Biochemist: An arginine stands out at this site, projecting from a helix toward both antibody chains. The target is an HTH gntR-type domain-containing protein from Catellatospora: MPISPPYAANIIADIRRQIAAGELKSGDQLPSLPALREHYGCSLGSVRNALDRLKASGELTSHQGIGYFVP

The starting Fv, with heavy (HC) and light (LC) chains each numbered sequentially, is: VH: QVQLVQSGAEVKKPGSSVKVSCKASGYTFTNYDIHWVRQAPGQGLEWIGWIVLKSGLKEYNEKFKGKATITADESTNTAYMELSSLRSEDTAVYYCARATWDGELEYWGQGTLVTVSS VL: DIQMTQSPSTLSASVGDRVTITCRSSQSLTDSDGINYLEWYQQKPGKAPKLLIYKGSSLQSGVPARFSGSGSGTEFTLTISSLQPDDFATYYCFQSQFKGQTFGQGTKVEVK

This is the structural model for those sequences.
């Protein structure tokens, strides 16, 4: 049985798609947390949770106060 | 050093419009979001809206939809807020602020007083 | 829309007093990792607001240690452990967790 995706899973899948499609390239800074909140229609916390999972898998890096980047 | 310098005070008649500028320096303009906040005399802070410089995405407080228009000019590192159909209750100090990547309003302009009187 | 309510609206205090200001939100500002998306701002007459505390409890650079923030969920507090003359000001909480980013109505701390 497929599990209904939470907001974090939807955000993760979309960012992976953008990277695979070359819409997000190595070295790119992701939009701000509030900008991503508006784009995905959710809370800041949901966005951060998704980005942190992508960071844990090595698909993003982060720098305190500066944001998340495509490695 | 990060700096936001706003245009000078304005005195306007009811029914007219005003455009307040906010010139940014000391950082890469398109990497950060700009917010607009107002404060009527003796009143609290009201969030008006913002612009995401990376994309041009804008959001407005529902109260200010149709009243305020936020724009930016990347070639001059300047954000703008225009108010239309001015009324006396639009008399306020208007601030611009630059947000951190996390959305915290870290740097503020000096404020622009807009006075609407007949 | 998120409602942000501060209490008290006005507070009279003397230098040396411990001051506590409360901010309540209509929805939780805490994420599943325990991060709080609430800021406190200080504003003096004729001046722009100044960021004091971010993420509920982190002090902004240059802010004196007598300021602290605490709380989670829907209730947050700003505390000044020993009020100084420079601390007579109006304090605002602010949320960005949800669309329609919102200030509280403010708490004015004035001379008793």
């Amino acid at each position: 049985m497929p599990i209904s995706p939470p907001y974090a899973a939807n955000i993760i899948a979309d960012i992976r798609r953008q990277i695979a499609a070359g819409e997000l390239k190595s070295g790119d800074q992701l939009p701000s947390l509030p900008a991503l909140r508006e784009h995905y229609g959710c809370s800041l916390g949901s966005v951060r949770n998704a980005l942190d999972r992508l960071k844990a898998s090595g698909e993003l890096t982060s720098h305190q106060g500066i944001g998340y980047f495509v490695p | 050093q990060v700096q936001l310098v706003q245009s000078g005070a304005e005195v306007k008649k009811p029914g007219s419009s005003v455009k307040v500028s906010c010139k940014a320096s000391g950082y890469t303009f398109t990497n950060y979001d700009i917010h607009w906040v107002r404060q009527a005399p003796g009143q609290g802070l009201e969030w008006i809206g913002w612009i995401v410089l990376k994309s041009g995405l804008k959001e407005y407080n529902e109260k200010f939809k149709g009243k305020a228009t936020i724009t930016a000019d990347e070639s001059t590192n300047t954000a703008y807020m225009e108010l239309s159909s001015l009324r006396s209750e639009d008399t306020a100090v208007y601030y611009c602020a630059r947000a951190t990547w996390d959305g915290e309003l870290e740097y503020w302009g000096q404020g622009t007083l807009v006075t609407v009187s007949s | 829309d998120i409602q942000m309510t501060q209490s008290p609206s006005t507070l009279s205090a003397s230098v040396g007093d411990r001051v506590t200001i409360t901010c309540r939100s209509s929805q939780s500002l805490t994420d599943s990792d325990g991060i709080n998306y609430l800021e406190w701002y200080q504003q003096k007459p004729g001046k722009a607001p100044k960021l004091l505390i971010y993420k509920g409890s982190s002090l902004q650079s240059g802010v004196p240690a007598r300021f602290s923030g605490s709380g989670s969920g829907t209730e947050f507090t700003l505390t000044i452990s020993s009020l100084q003359p420079d601390d007579f000001a109006t304090y605002y909480c602010f949320q960005s967790q949800f669309k329609g980013q919102t200030f509280g109505q403010g708490t004015k701390v004035e001379v008793k």

Structural biologist: That arginine is target R48. All structures and binding effects here are computed, with no experimental test behind them.

Biochemist: What does HC D102->S do?

Structural biologist: The aspartate rests against target L33 and forms a salt bridge with R48. Predicted binding is about unchanged. Serine only grazes the target, but LC D31 and D33 now pair with R48, which may compensate.

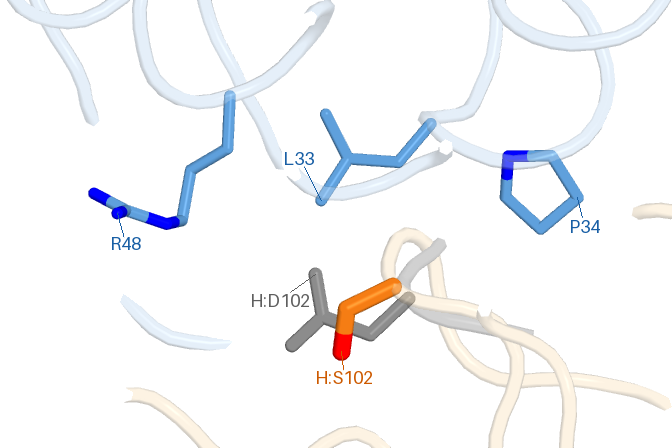
HC D102->S near target L33, P34 and R48, with the old side chain gray, the new one orange and the target blue. Dashes in these pictures mark polar contacts in a single prediction; a bond that most other predictions lack is treated as absent in the text.

Biochemist: What about HC D33->Y with LC D33->T?

Structural biologist: The HC aspartate hydrogen-bonds to target S32, while the LC one lies near target D52, a like charge. The design is predicted to bind far worse. No reliable complex emerges, and neither replacement can be blamed alone.

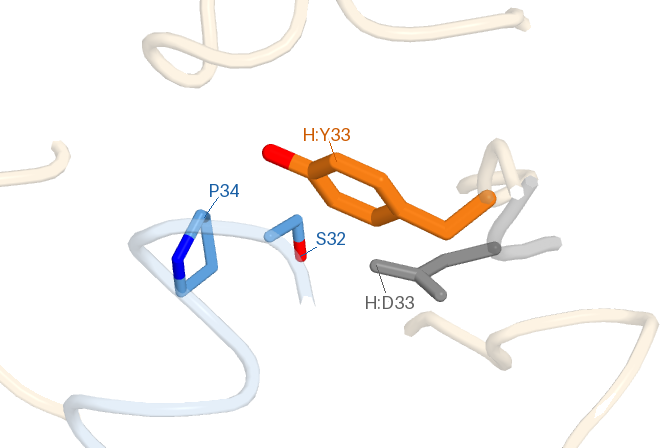
HC D33->Y near target S32 and P34.

Biochemist: And HC D102->E?

Structural biologist: Again the aspartate starts against target L33 and R48. By the model, binding is about as likely as before. Glutamate keeps the L33 contact without the salt bridge, suggesting that this bridge is dispensable.

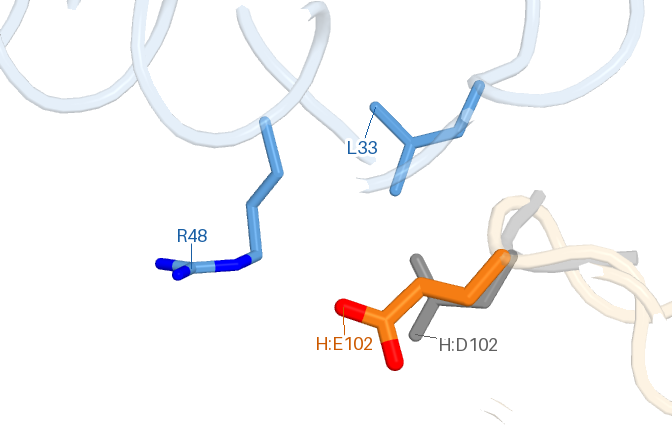
HC D102->E near target L33 and R48.

Biochemist: How do LC D31->S and S32->I fare together?

Structural biologist: LC D31 lies against target G45, and LC S32 hydrogen-bonds to target N49. This design is predicted to bind better and becomes the parent sequence. Both new residues touch those partners only lightly, while LC Y37 gains contact with target L33. The loop may settle more favorably, though the credit cannot be divided.

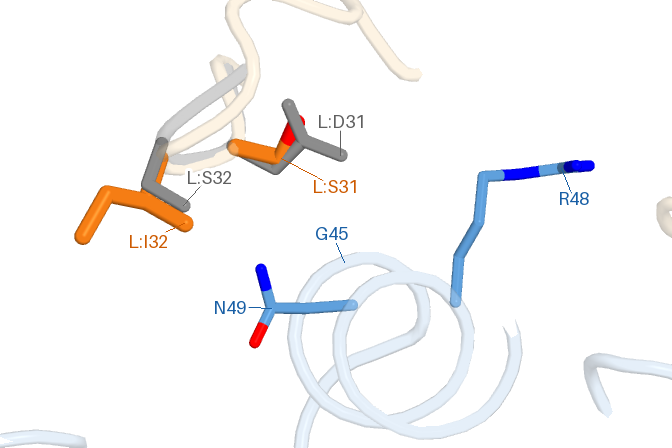
LC D31->S and S32->I near target G45, R48 and N49.

Biochemist: What happens with HC E59->R?

Structural biologist: The glutamate sits close to target E38, acid beside acid. The design is far more likely to bind, by the model, and the replacement joins the parent sequence. Arginine lies along E38 and forms a salt bridge, probably turning repulsion into attraction.

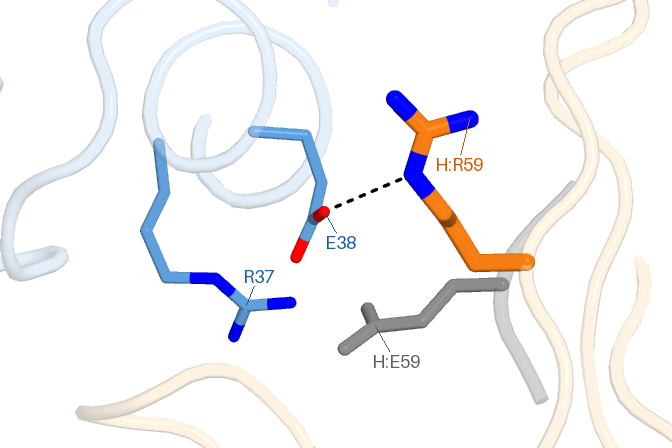
HC E59->R near target R37 and E38.

Biochemist: And HC R59->L?

Structural biologist: The arginine has both close contact and a charge pair with target E38. With leucine, the design is predicted to bind worse. It still touches E38 but cannot form the bridge, which likely explains the loss.

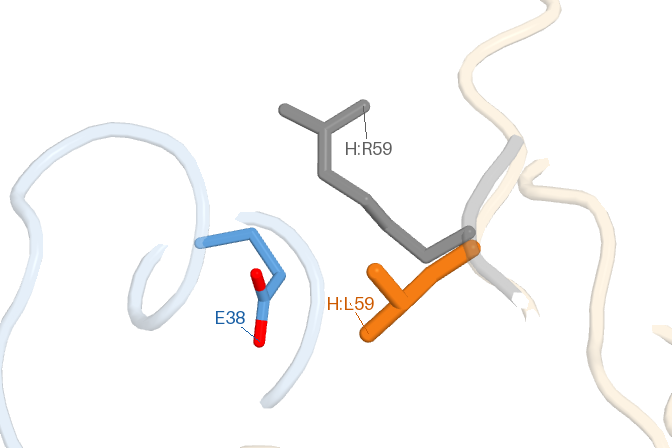
HC R59->L beside target E38.

Biochemist: What about LC I32->V?

Structural biologist: In the parent sequence, isoleucine leans on target N49. Predicted binding hardly moves. Valine just brushes target P5 and N49, so the extra carbon seems to matter little.

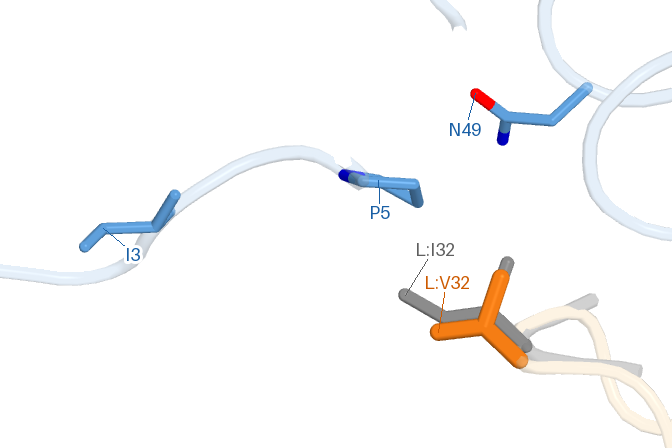
LC I32->V near target I3, P5 and N49.

Biochemist: How does HC G103->L with LC S31->D fare?

Structural biologist: The glycine skims target P34, and the serine lies against target G45. By the model, this design is far less likely to bind. Leucine meets P34 and aspartate still meets G45, but LC Y37 loses target L33. Leucine may strain its loop, or the restored acid may be unfavorable; the two are not separated.

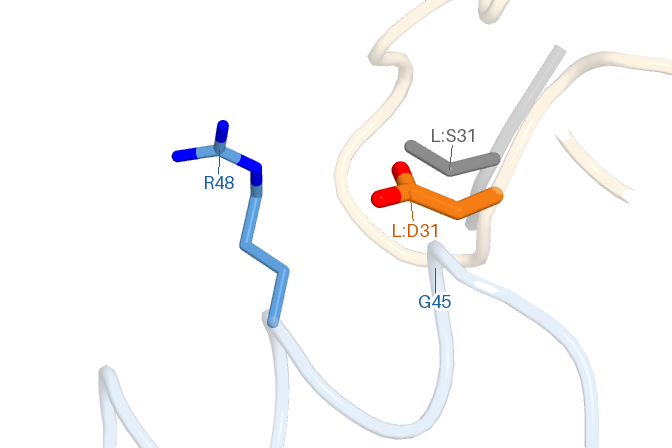
LC S31->D near target G45 and R48.

Biochemist: And HC W101->G with HC G103->L?

Structural biologist: The tryptophan nestles among target P31, S32, L33, L51, I66, G67 and Y68, hydrogen-bonding to the backbone of L30, P31 and L33. HC G103 skims target P34. The design is predicted to bind far worse, with no dependable placement. Removing the large ring plausibly empties a pocket, though the leucine could also contribute.

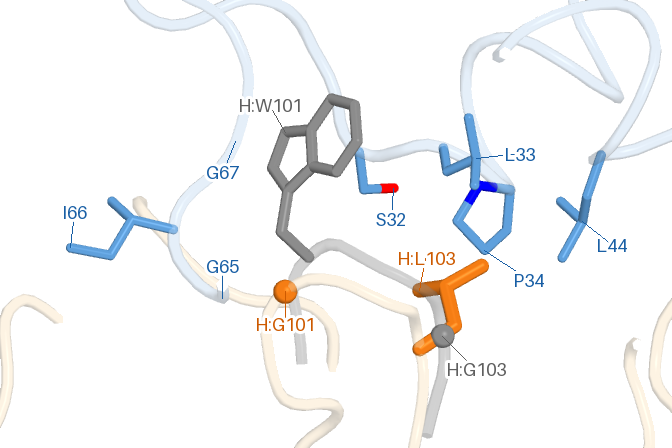
HC W101->G and G103->L laid onto the parent sequence's pose, near target S32, L33, P34, L44, G65, I66 and G67.

Biochemist: What about HC D33->S with LC S31->N?

Structural biologist: The aspartate hydrogen-bonds to target S32, and the serine touches target G45. Binding is far less likely, by the model, and the complex is uncertain. Both designs that remove HC D33 fare this way, hinting that its hydrogen bond matters, but each carries a second replacement.

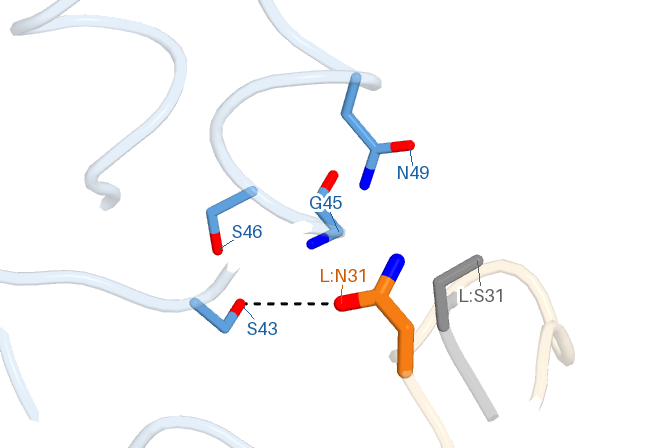
LC S31->N near target S43, G45, S46 and N49.

Biochemist: What does HC R59->I do?

Structural biologist: The arginine is paired with target E38. This design is predicted to bind worse. Like leucine, isoleucine touches E38 without a bridge, and HC L57 loses its E38 contact. Positive charge appears more useful here than hydrophobic bulk.

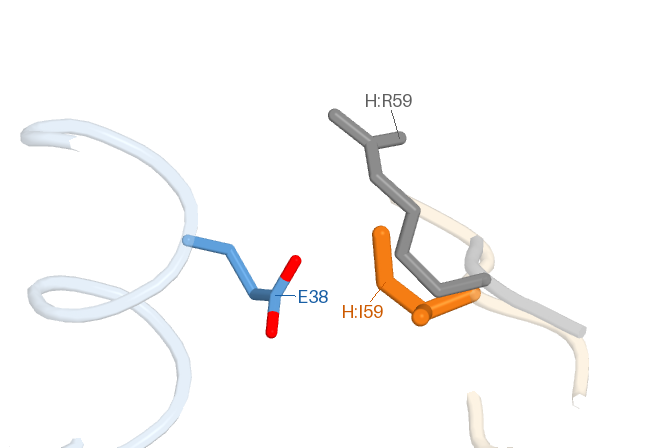
HC R59->I beside target E38.

Biochemist: And LC Q97->F?

Structural biologist: The glutamine rests on target S43 and hydrogen-bonds to the backbone of L44 and G45. With phenylalanine, the design is predicted to bind far worse. The S43 contact and a main-chain bond to L44 survive, but the side-chain bonds vanish. A nonpolar ring probably leaves those backbone groups unsatisfied.

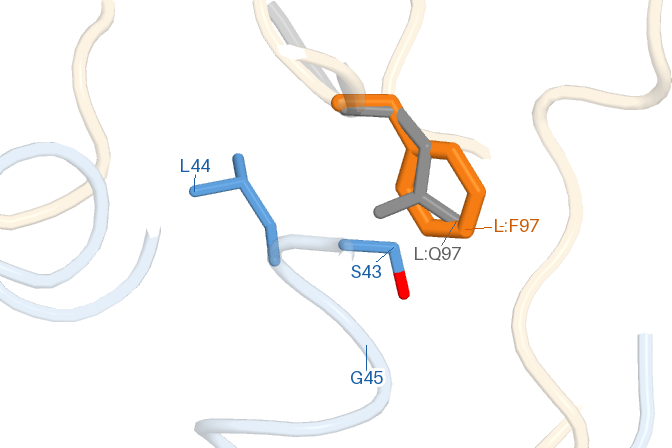
LC Q97->F near target S43, L44 and G45.

Biochemist: How about LC S96->H?

Structural biologist: The serine's backbone hydrogen-bonds to target R37. This design is more likely to bind, by the model, and becomes the parent sequence. Histidine only grazes target R37 and L44, so the benefit may be indirect. HC N31 gains a backbone bond to target Q29, HC W101 reaches target L36, and LC D33 no longer sits near target D52.

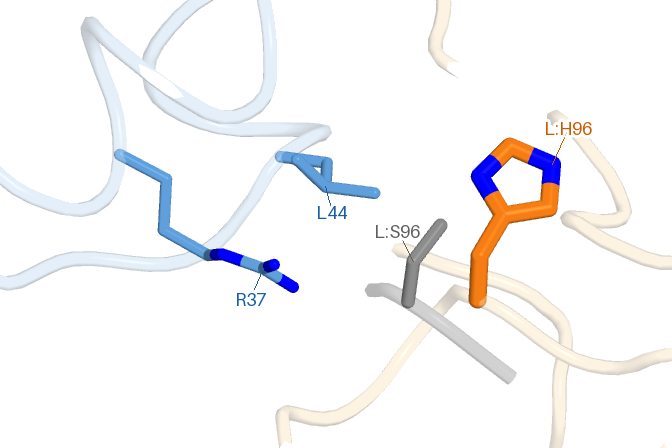
LC S96->H near target R37 and L44.

Biochemist: What happens with LC Y54->D?

Structural biologist: This framework tyrosine makes only glancing contact with target Q64. The design is predicted to bind far worse. Aspartate has no lasting target contact, and HC N31 loses target Q29. So slight an original contact does not explain the drop; perhaps the ring supports neighboring loops.

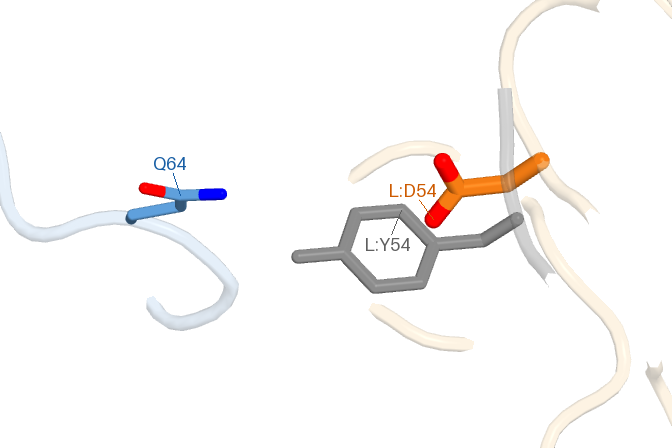
LC Y54->D near target Q64.

Biochemist: And HC T100->M?

Structural biologist: The threonine sits against target G65. By the model, the design is far less likely to bind. Methionine scarcely reaches G65, HC W101 loses target L36, and HC N31 loses its bond to target Q29. The longer side chain may unsettle the loop carrying the tryptophan.

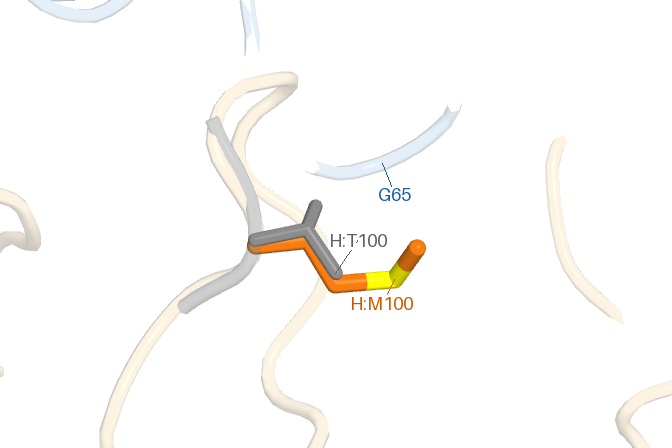
HC T100->M beside target G65.

Biochemist: What about LC Y37->T?

Structural biologist: The tyrosine covers target L33 and L44 and hydrogen-bonds to R48. The design is predicted to bind worse. Threonine only brushes L44 and R48, and HC D102 loses its bridge to R48. It is probably too short to serve both the leucines and the arginine.

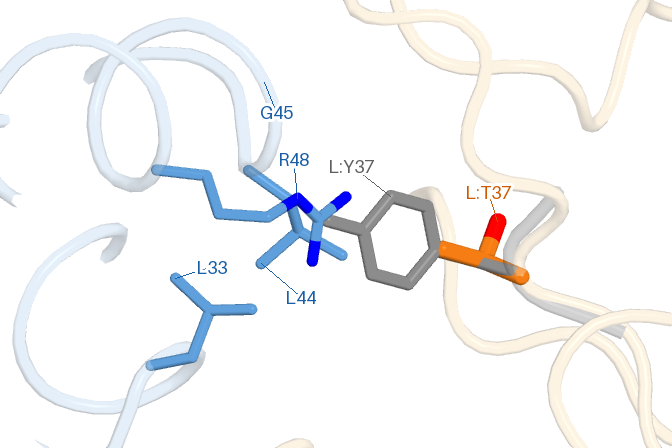
LC Y37->T near target L33, L44, G45 and R48.

Biochemist: And LC S31->T with LC D33->E?

Structural biologist: The serine now hydrogen-bonds to the backbone of target G45, while the aspartate touches G45 and forms a salt bridge with target R48. Binding is far less likely, by the model. Threonine touches G45 without the bond, and glutamate bonds to target N49 instead of R48. Either larger side chain could spoil a close fit.

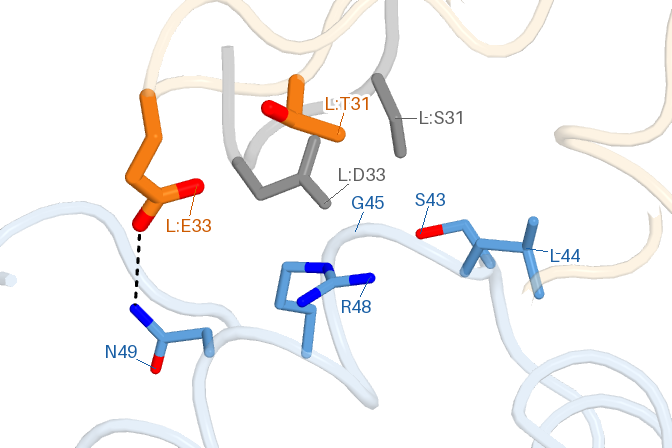
LC S31->T and D33->E near target S43, L44, G45, R48 and N49.

Biochemist: Which design comes out best overall?

Structural biologist: The one carrying HC E59->R with LC D31->S, S32->I and S96->H. It is predicted to bind far better than the start, with a confidently modelled interface. Its sequence is: VH: QVQLVQSGAEVKKPGSSVKVSCKASGYTFTNYDIHWVRQAPGQGLEWIGWIVLKSGLKRYNEKFKGKATITADESTNTAYMELSSLRSEDTAVYYCARATWDGELEYWGQGTLVTVSS VL: DIQMTQSPSTLSASVGDRVTITCRSSQSLTSIDGINYLEWYQQKPGKAPKLLIYKGSSLQSGVPARFSGSGSGTEFTLTISSLQPDDFATYYCFQHQFKGQTFGQGTKVEVK

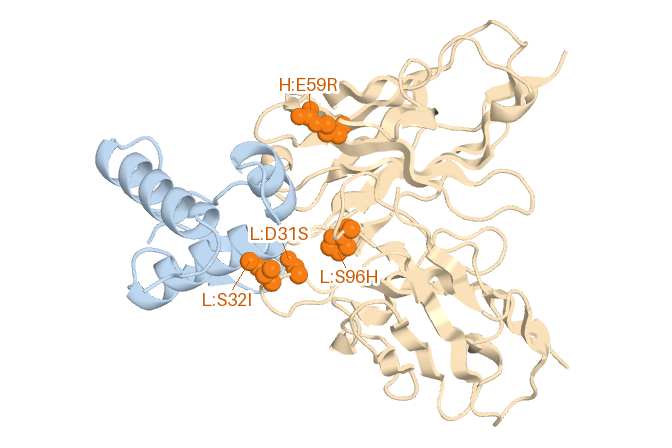
The final complex, with the target pale blue, the binder pale orange and side chains that differ from the start as orange spheres.

Biochemist: So what does this target want from a binder?

Structural biologist: The predictions favor a large aromatic at HC 101, reaching between target L33, L51 and the I66 to Y68 strand, with a compact threonine at HC 100. Target E38 favors a positive partner, HC R59, over an acidic or aliphatic one. LC Y37 suits the two leucines and R48, while a polar LC Q97 suits the exposed backbone around target L44 and G45. LC H96 seems to help indirectly.

Paired replacements give weaker support for keeping HC D33, HC G103, LC S31 and LC D33. HC 102 tolerates serine or glutamate, and LC 32 tolerates valine. The predictions argue against adding bulk at HC 100, putting a nonpolar ring at LC 97, or trading LC Y37 or Y54 for small polar or acidic residues.